# Minibinder mutations against a Lactobacillus protein

The target is a pyridoxamine 5'-phosphate oxidase putative domain-containing protein from Lactobacillus.

Target sequence: MRFLNDDSTNNDFLDFVTDDIHNAVVSTVDKYDHPYAQVCDMLYHTDGKLYLMTKEGNELFNCIKRAPELVITASKGDGTMGSVGIALKGKAYIVDHKYQSEIFATNPYLNQIYASHLEEAKEYMHTIEVQLESGSIYDIRLNPIYQRKFQF

Starting binder sequence: GVELSDEEIERLANAFLASRGPEGDLSAESFRDFLFQFVLDPDDEISPEQQARLVRILEERKAKFLAAHS

Here is the predicted structure of the unmutated complex.
Amino acid sequence: MRFLNDDSTNNDFLDFVTDDIHNAVVSTVDKYDHPYAQVCDMLYHTDGKLYLMTKEGNELFNCIKRAPELVITASKGDGTMGSVGIALKGKAYIVDHKYQSEIFATNPYLNQIYASHLEEAKEYMHTIEVQLESGSIYDIRLNPIYQRKFQF
Amino acid sequence: GVELSDEEIERLANAFLASRGPEGDLSAESFRDFLFQFVLDPDDEISPEQQARLVRILEERKAKFLAAHS
């Protein structure tokens, strides 16, 4: 995993999010306004926006369709001194199949998931656009510990 | 209801391992999360027998994957 510093751009941070962290807990609210959380792969970013993909009709899809507020968090490493954490806050929207070609191109394992029924899967798999508001990193791999906030 | 064949589980396990990389979380729990994001419906249940098959095949593929990336 790469290191970030004060010269890192928002784009550098999102490269770290999609490429190095890659998978994180996505937290939202369900139809009863109770917390809902699911681990998701973070697949693509452009223009300061983050993109996920999930299956039409699953719980994450339904939660986002109802309300856009979303937090994403991950911690990677050994859970102690060799750890790095991120947090993201934003609003998520179902955007049909926007950037689906780029998502599959940058994440080749998706083709392997669906194999011979890839074209069917492209219909029921929806892109989630996360319009980011803020992000943070907390990097214990560094001494002193590196902390930074990003605004979008 | 999900009845994945051994061939399907092997393909999915290989995709999962590729998604995480050799230093990622390769646990059976992480594999289940991967399946619910991309493959399974929210109401799908994994029987104890299906779970045992998932774990066995994942462990076999994980061993080969880690050896190839050593």

Every structure here, like every gain, loss or neutral result, is a computational estimate rather than a measurement.

## The end of helix 2 and the loop beyond

Q: The binder's loop residue D41 forms a salt bridge with target K55. What does D to G at position 41 do?

A: Predicted affinity rises, and this variant becomes the working design. G41 hardly reaches K55, while binder F38 gains contact with target L43. Glycine allows backbone angles that other residues resist, so a more relaxed loop may outweigh the salt bridge.

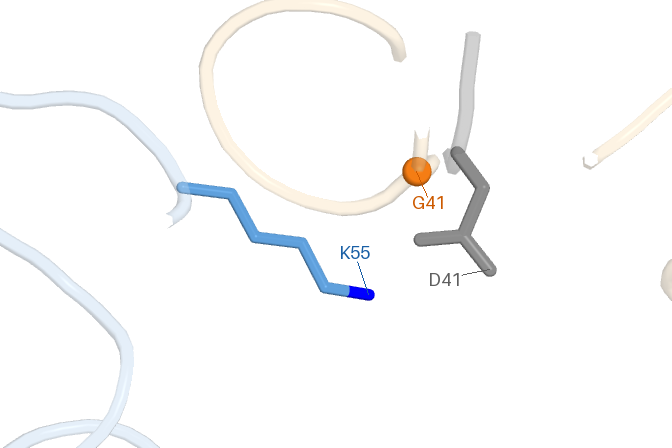
D to G at position 41 beside target K55, with the old side chain in gray, the new residue in orange and the target in blue. Here and below, any dashes link polar atoms that lie close in one sampled model; the description keeps to bonds found in a majority of the models.

Q: Binder F38, on helix 2, nestles among target D41, L43, M53, L110 and I113. How does F to L at position 38 fare?

A: The predicted loss is large, so F38 stays. Leucine keeps the backbone hydrogen bond to target Y114, but its packing shrinks to L110 and I113. It probably underfills a site suited to an aromatic ring.

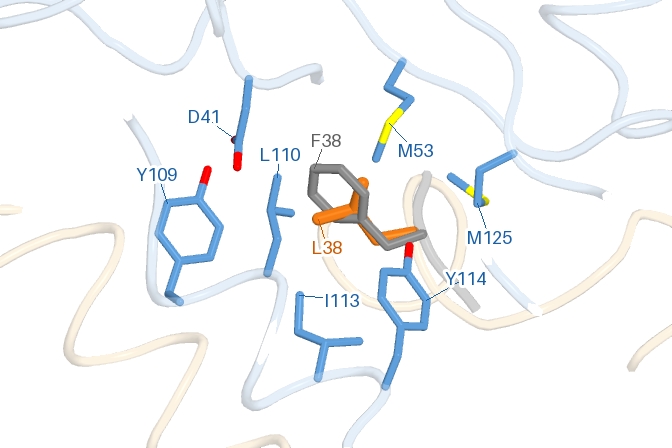
F to L at position 38, with target D41, M53, L110, I113 and Y114.

## Along helix 1

Q: Binder S19 rests against target Y109. What follows from S to K at position 19?

A: Predicted affinity falls, and serine is retained. Lysine touches target H22 as well as Y109, but binder F38 loses contact with target M53. The longer chain may nudge the binder out of its close fit.

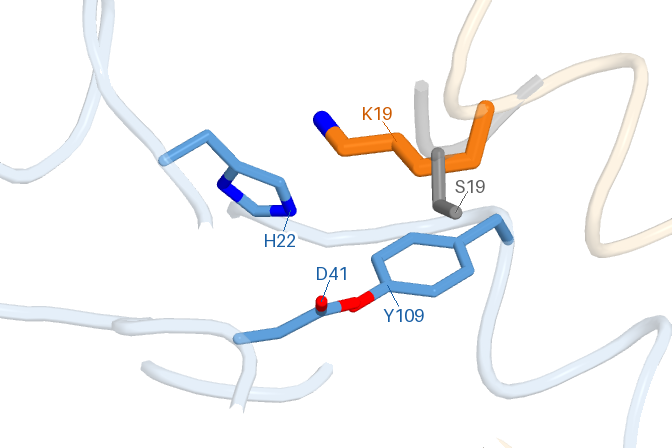
S to K at position 19, with target H22, D41 and Y109.

Q: Binder N14 only grazes target Q112. What is the effect of N to Y at position 14?

A: The mutation is predicted to be harmful and is dropped. Tyrosine lies against Q112, and binder S19 gains hydrogen bonds to target N23 and D41. However, binder A15 loses its contact with Q112, suggesting that the ring displaces useful packing.

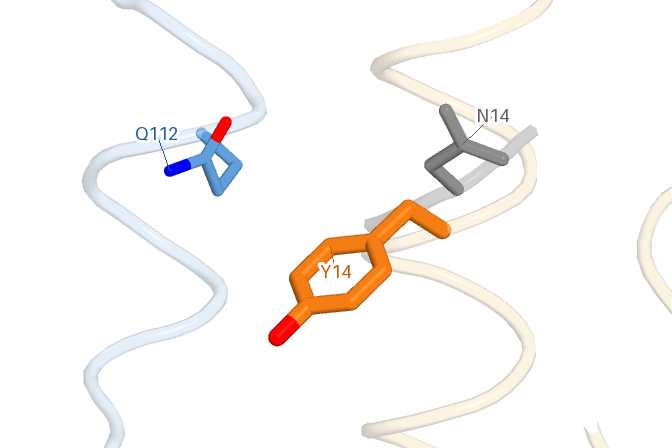
N to Y at position 14, beside target Q112.

## The loop after helix 2

Q: Binder L40 makes only glancing contact with target K55 and N58. Does L to M at position 40 matter?

A: Predicted affinity is about the same, and the working design keeps leucine. Methionine is just as peripheral, so exchanging these hydrophobic side chains probably changes little at the interface.

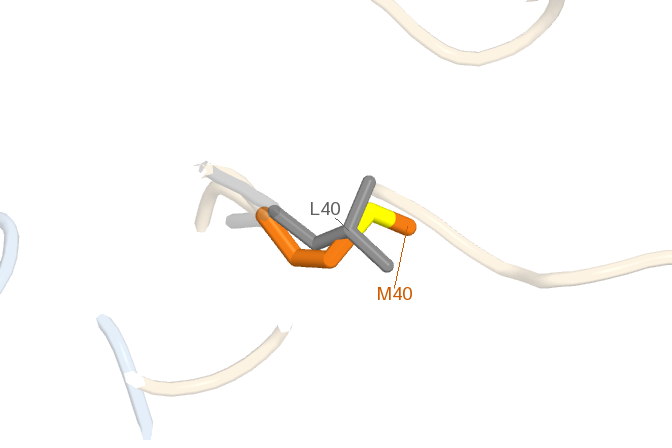
L to M at position 40, with no target residue near enough to draw.

## Helix 1 and the target's Y109 to A115 stretch

Q: This round returns to binder S19, which lies against target Y109. What happens with S to W at position 19?

A: Predicted affinity falls sharply, and S19 remains. The binder cannot be placed reliably on the target, so there are no new contacts to interpret. Together with the lysine result, this suggests limited room here.

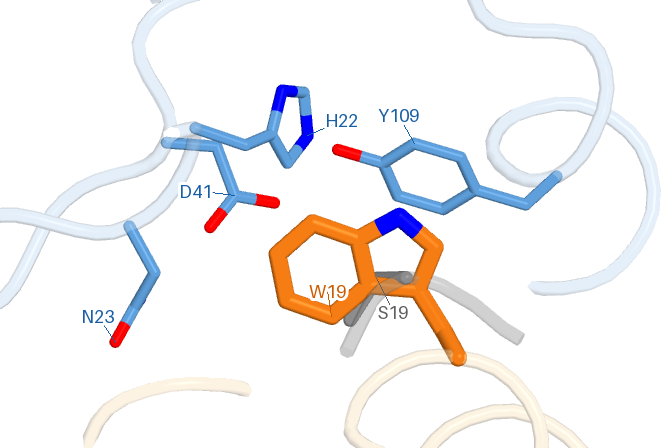
S to W at position 19, with target H22, N23, D41 and Y109.

Q: Binder A18 scarcely reaches target Y109. What does A to I at position 18 bring?

A: It is predicted to be harmless but offers no clear gain, and is not carried forward. Isoleucine leans on Y109, and binder S19 gains hydrogen bonds to target N23 and D41. Added contacts alone need not raise predicted affinity.

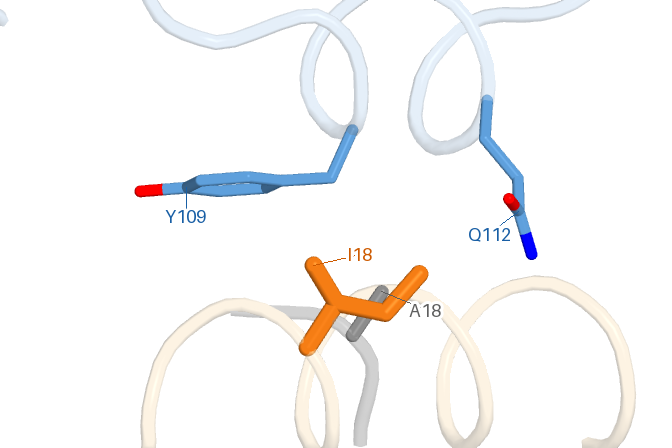
A to I at position 18, with target Y109 and Q112.

Q: Binder R11 hydrogen-bonds to the backbone of target Q112 and I113 and lies along Q112 and A115. How does R to W at position 11 compare?

A: The result is a predicted loss, so arginine stays. Tryptophan retains only the A115 contact. Elsewhere, binder A18 and S19 gain contacts, while D33, F34 and F36 lose some. The rigid ring probably cannot replace arginine's long reach to the target backbone.

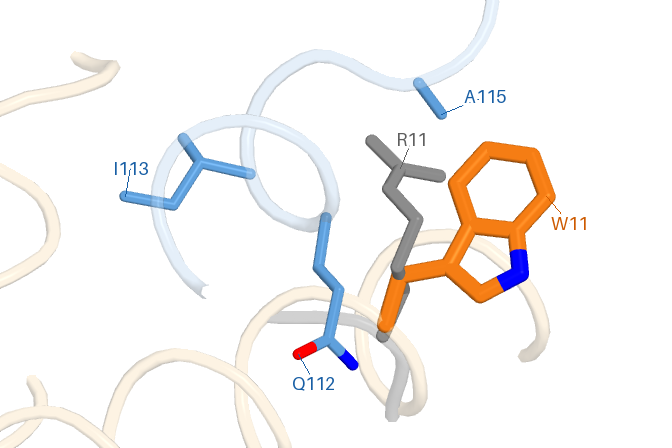
R to W at position 11, with target Q112, I113 and A115.

## Helix 2 beside the target's strands

Q: Binder D33 sits against target V39. What comes of D to R at position 33?

A: A large predicted loss leaves D33 in place. Arginine still touches V39, but hydrogen bonds disappear between binder F36 and target N58, and between binder Q37 and target M53 and T54. Its greater length or reversed charge may unseat helix 2.

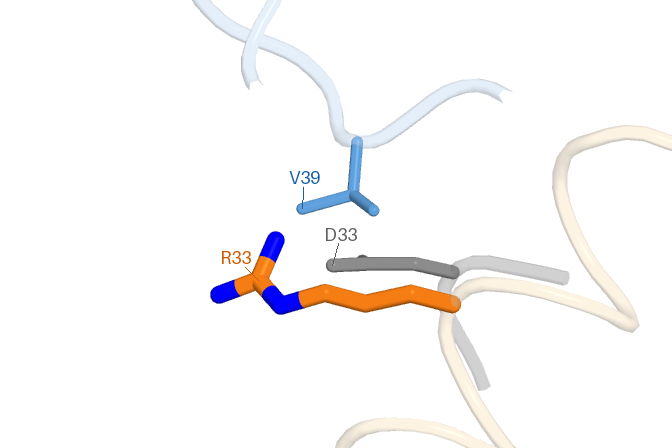
D to R at position 33, beside target V39.

Q: Binder F36 hydrogen-bonds through its backbone to target N58. What does F to Y at position 36 change?

A: Predicted affinity rises, and Y36 joins the working design. The backbone bond persists and no contact is added, so the contacts do not explain the gain. A more polar side chain may better suit this spot.

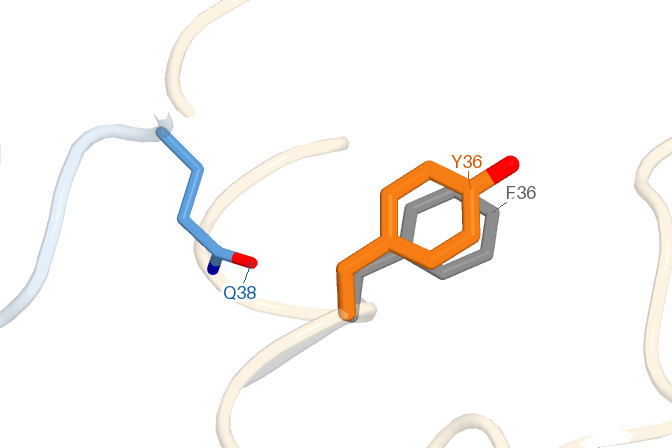
F to Y at position 36, beside target Q38.

## Around target I113

Q: Binder R11 lies along target Q112 and A115, bonding to the backbone of Q112 and I113. What about R to S at position 11?

A: This is predicted to be harmful, and R11 is kept. Serine retains just the bond to Q112's backbone. Binder A15 trades target Q112 for Y109, and binder F38 loses target M53. As with tryptophan, the likely problem is losing arginine's combination of reach and hydrogen bonding.

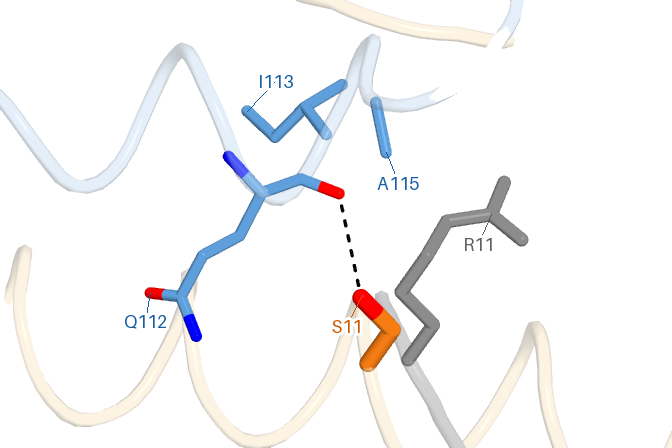
R to S at position 11, with target Q112, I113 and A115.

Q: Binder F38 occupies the site lined by target D41, L43, M53, L110 and I113. How does F to Y at position 38 fare?

A: Predicted affinity holds roughly steady, and phenylalanine stays. Tyrosine hydrogen-bonds to target D41 and packs against Y114 and M125 in place of L43 and M53. Binder D33, F34 and Y36 lose contacts, perhaps offsetting the new bond. Given the leucine result, aromatic bulk seems to be what matters.

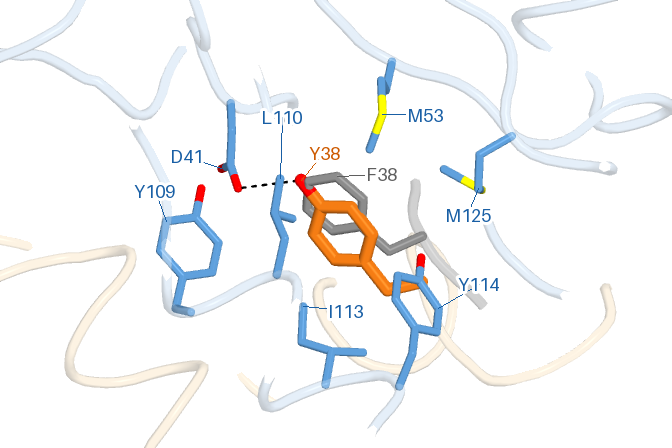
F to Y at position 38, with target D41, M53, L110, I113, Y114 and M125.

## Near target K55 and N58

Q: Binder G41 just brushes target K55. What results from G to S at position 41?

A: Predicted affinity falls, so glycine remains. Serine forms a hydrogen bond to K55, yet like aspartate it does worse than glycine. Both results suggest that loop freedom matters more here than a polar contact.

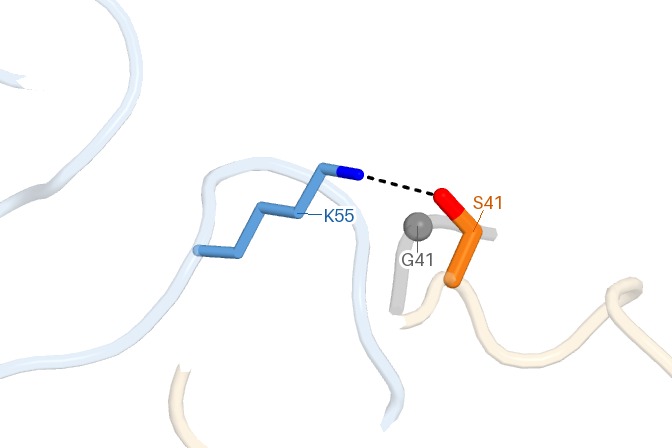
G to S at position 41, beside target K55.

Q: Binder Y36 bonds to target N58 through its backbone. What is the effect of Y to R at position 36?

A: The mutation is predicted to be helpful, and the working design takes R36. The same backbone bond remains, leaving the gain unexplained by contacts. The order of phenylalanine, tyrosine and arginine fits a preference for polarity, perhaps because the side chain is exposed to water.

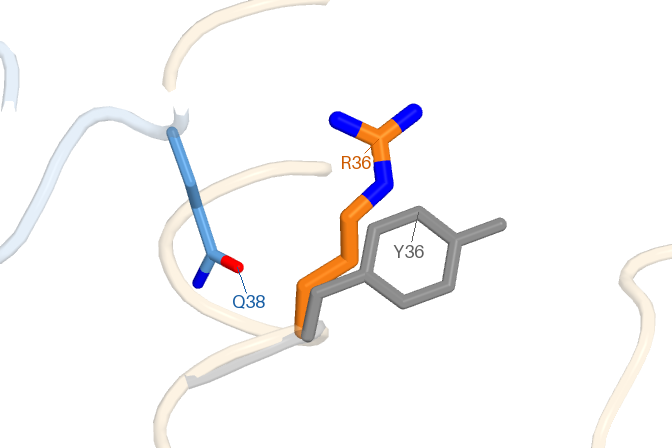
Y to R at position 36, beside target Q38.

## The target-facing sides of both helices

Q: Binder A15, on helix 1, touches target Q112. What follows from A to Y at position 15?

A: Predicted affinity falls steeply, and alanine is retained. Tyrosine still meets Q112, but binder R11 loses its packing against target Q112 and A115, and binder F34 loses target Y109. The ring probably wedges the surfaces apart.

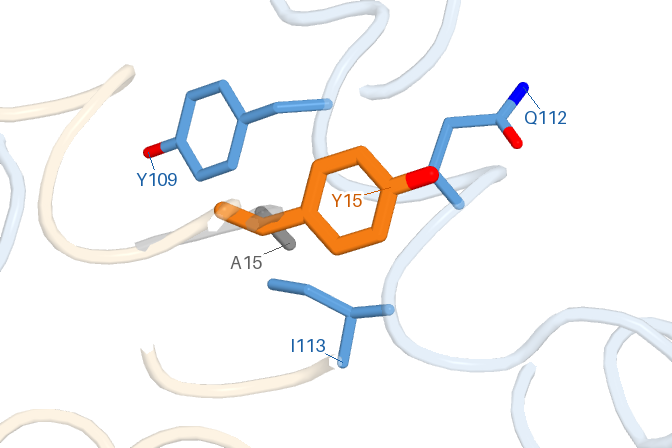
A to Y at position 15, with target Y109, Q112 and I113.

Q: Binder Q37, on helix 2, rests on target C40 and D41, hydrogen-bonds to the backbone of target D41 and M53, and bonds to target T54 through its own backbone. What does Q to D at position 37 do?

A: It brings a large predicted loss, so Q37 stays. Aspartate loses those bonds and only skims the target. The binder shifts, gaining contacts on helix 1 and losing others on helix 2. Aspartate is shorter and lacks glutamine's amide donor, which likely prevents it from anchoring to the strands.

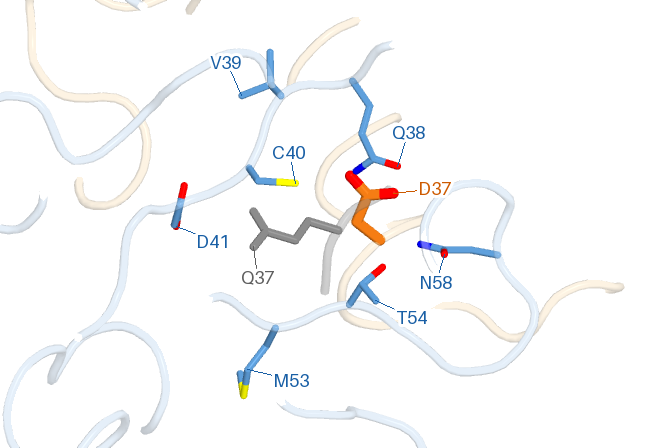
Q to D at position 37, with target C40, D41, M53 and T54.

## The whole interface

The best design carries D to G at position 41 and F to R at position 36, reached by way of tyrosine. It shows a large predicted gain over the start, and its interface is modelled with confidence.

Final binder sequence: GVELSDEEIERLANAFLASRGPEGDLSAESFRDFLRQFVLGPDDEISPEQQARLVRILEERKAKFLAAHS

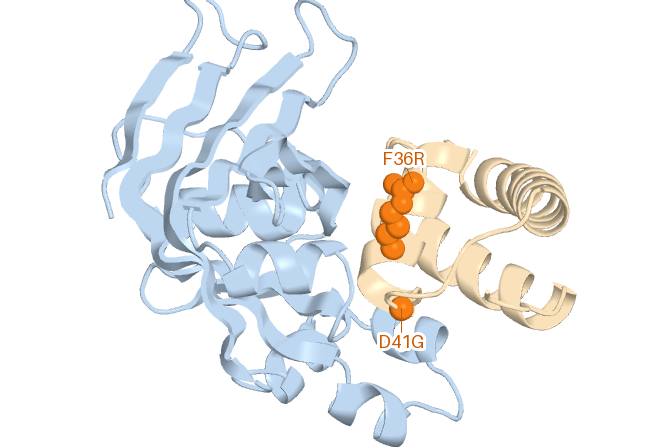
The final complex, with the target pale blue, the binder pale orange and the side chains that differ from the start as orange spheres.

The predictions favor a binder anchored by R11 and Q37, whose long side chains hydrogen-bond to the target backbone, and by phenylalanine or tyrosine at position 38, against target L110 and I113. They also favor glycine at binder position 41, arginine at 36, small residues at 15 and 19, and keeping N14 and D33. Positions 18 and 40 tolerate the hydrophobic swaps tried.

They argue against bulky side chains at binder positions 14, 15 and 19, arginine at 33, tryptophan or serine at 11, aspartate at 37, leucine at 38, and giving up G41 for a polar contact with target K55.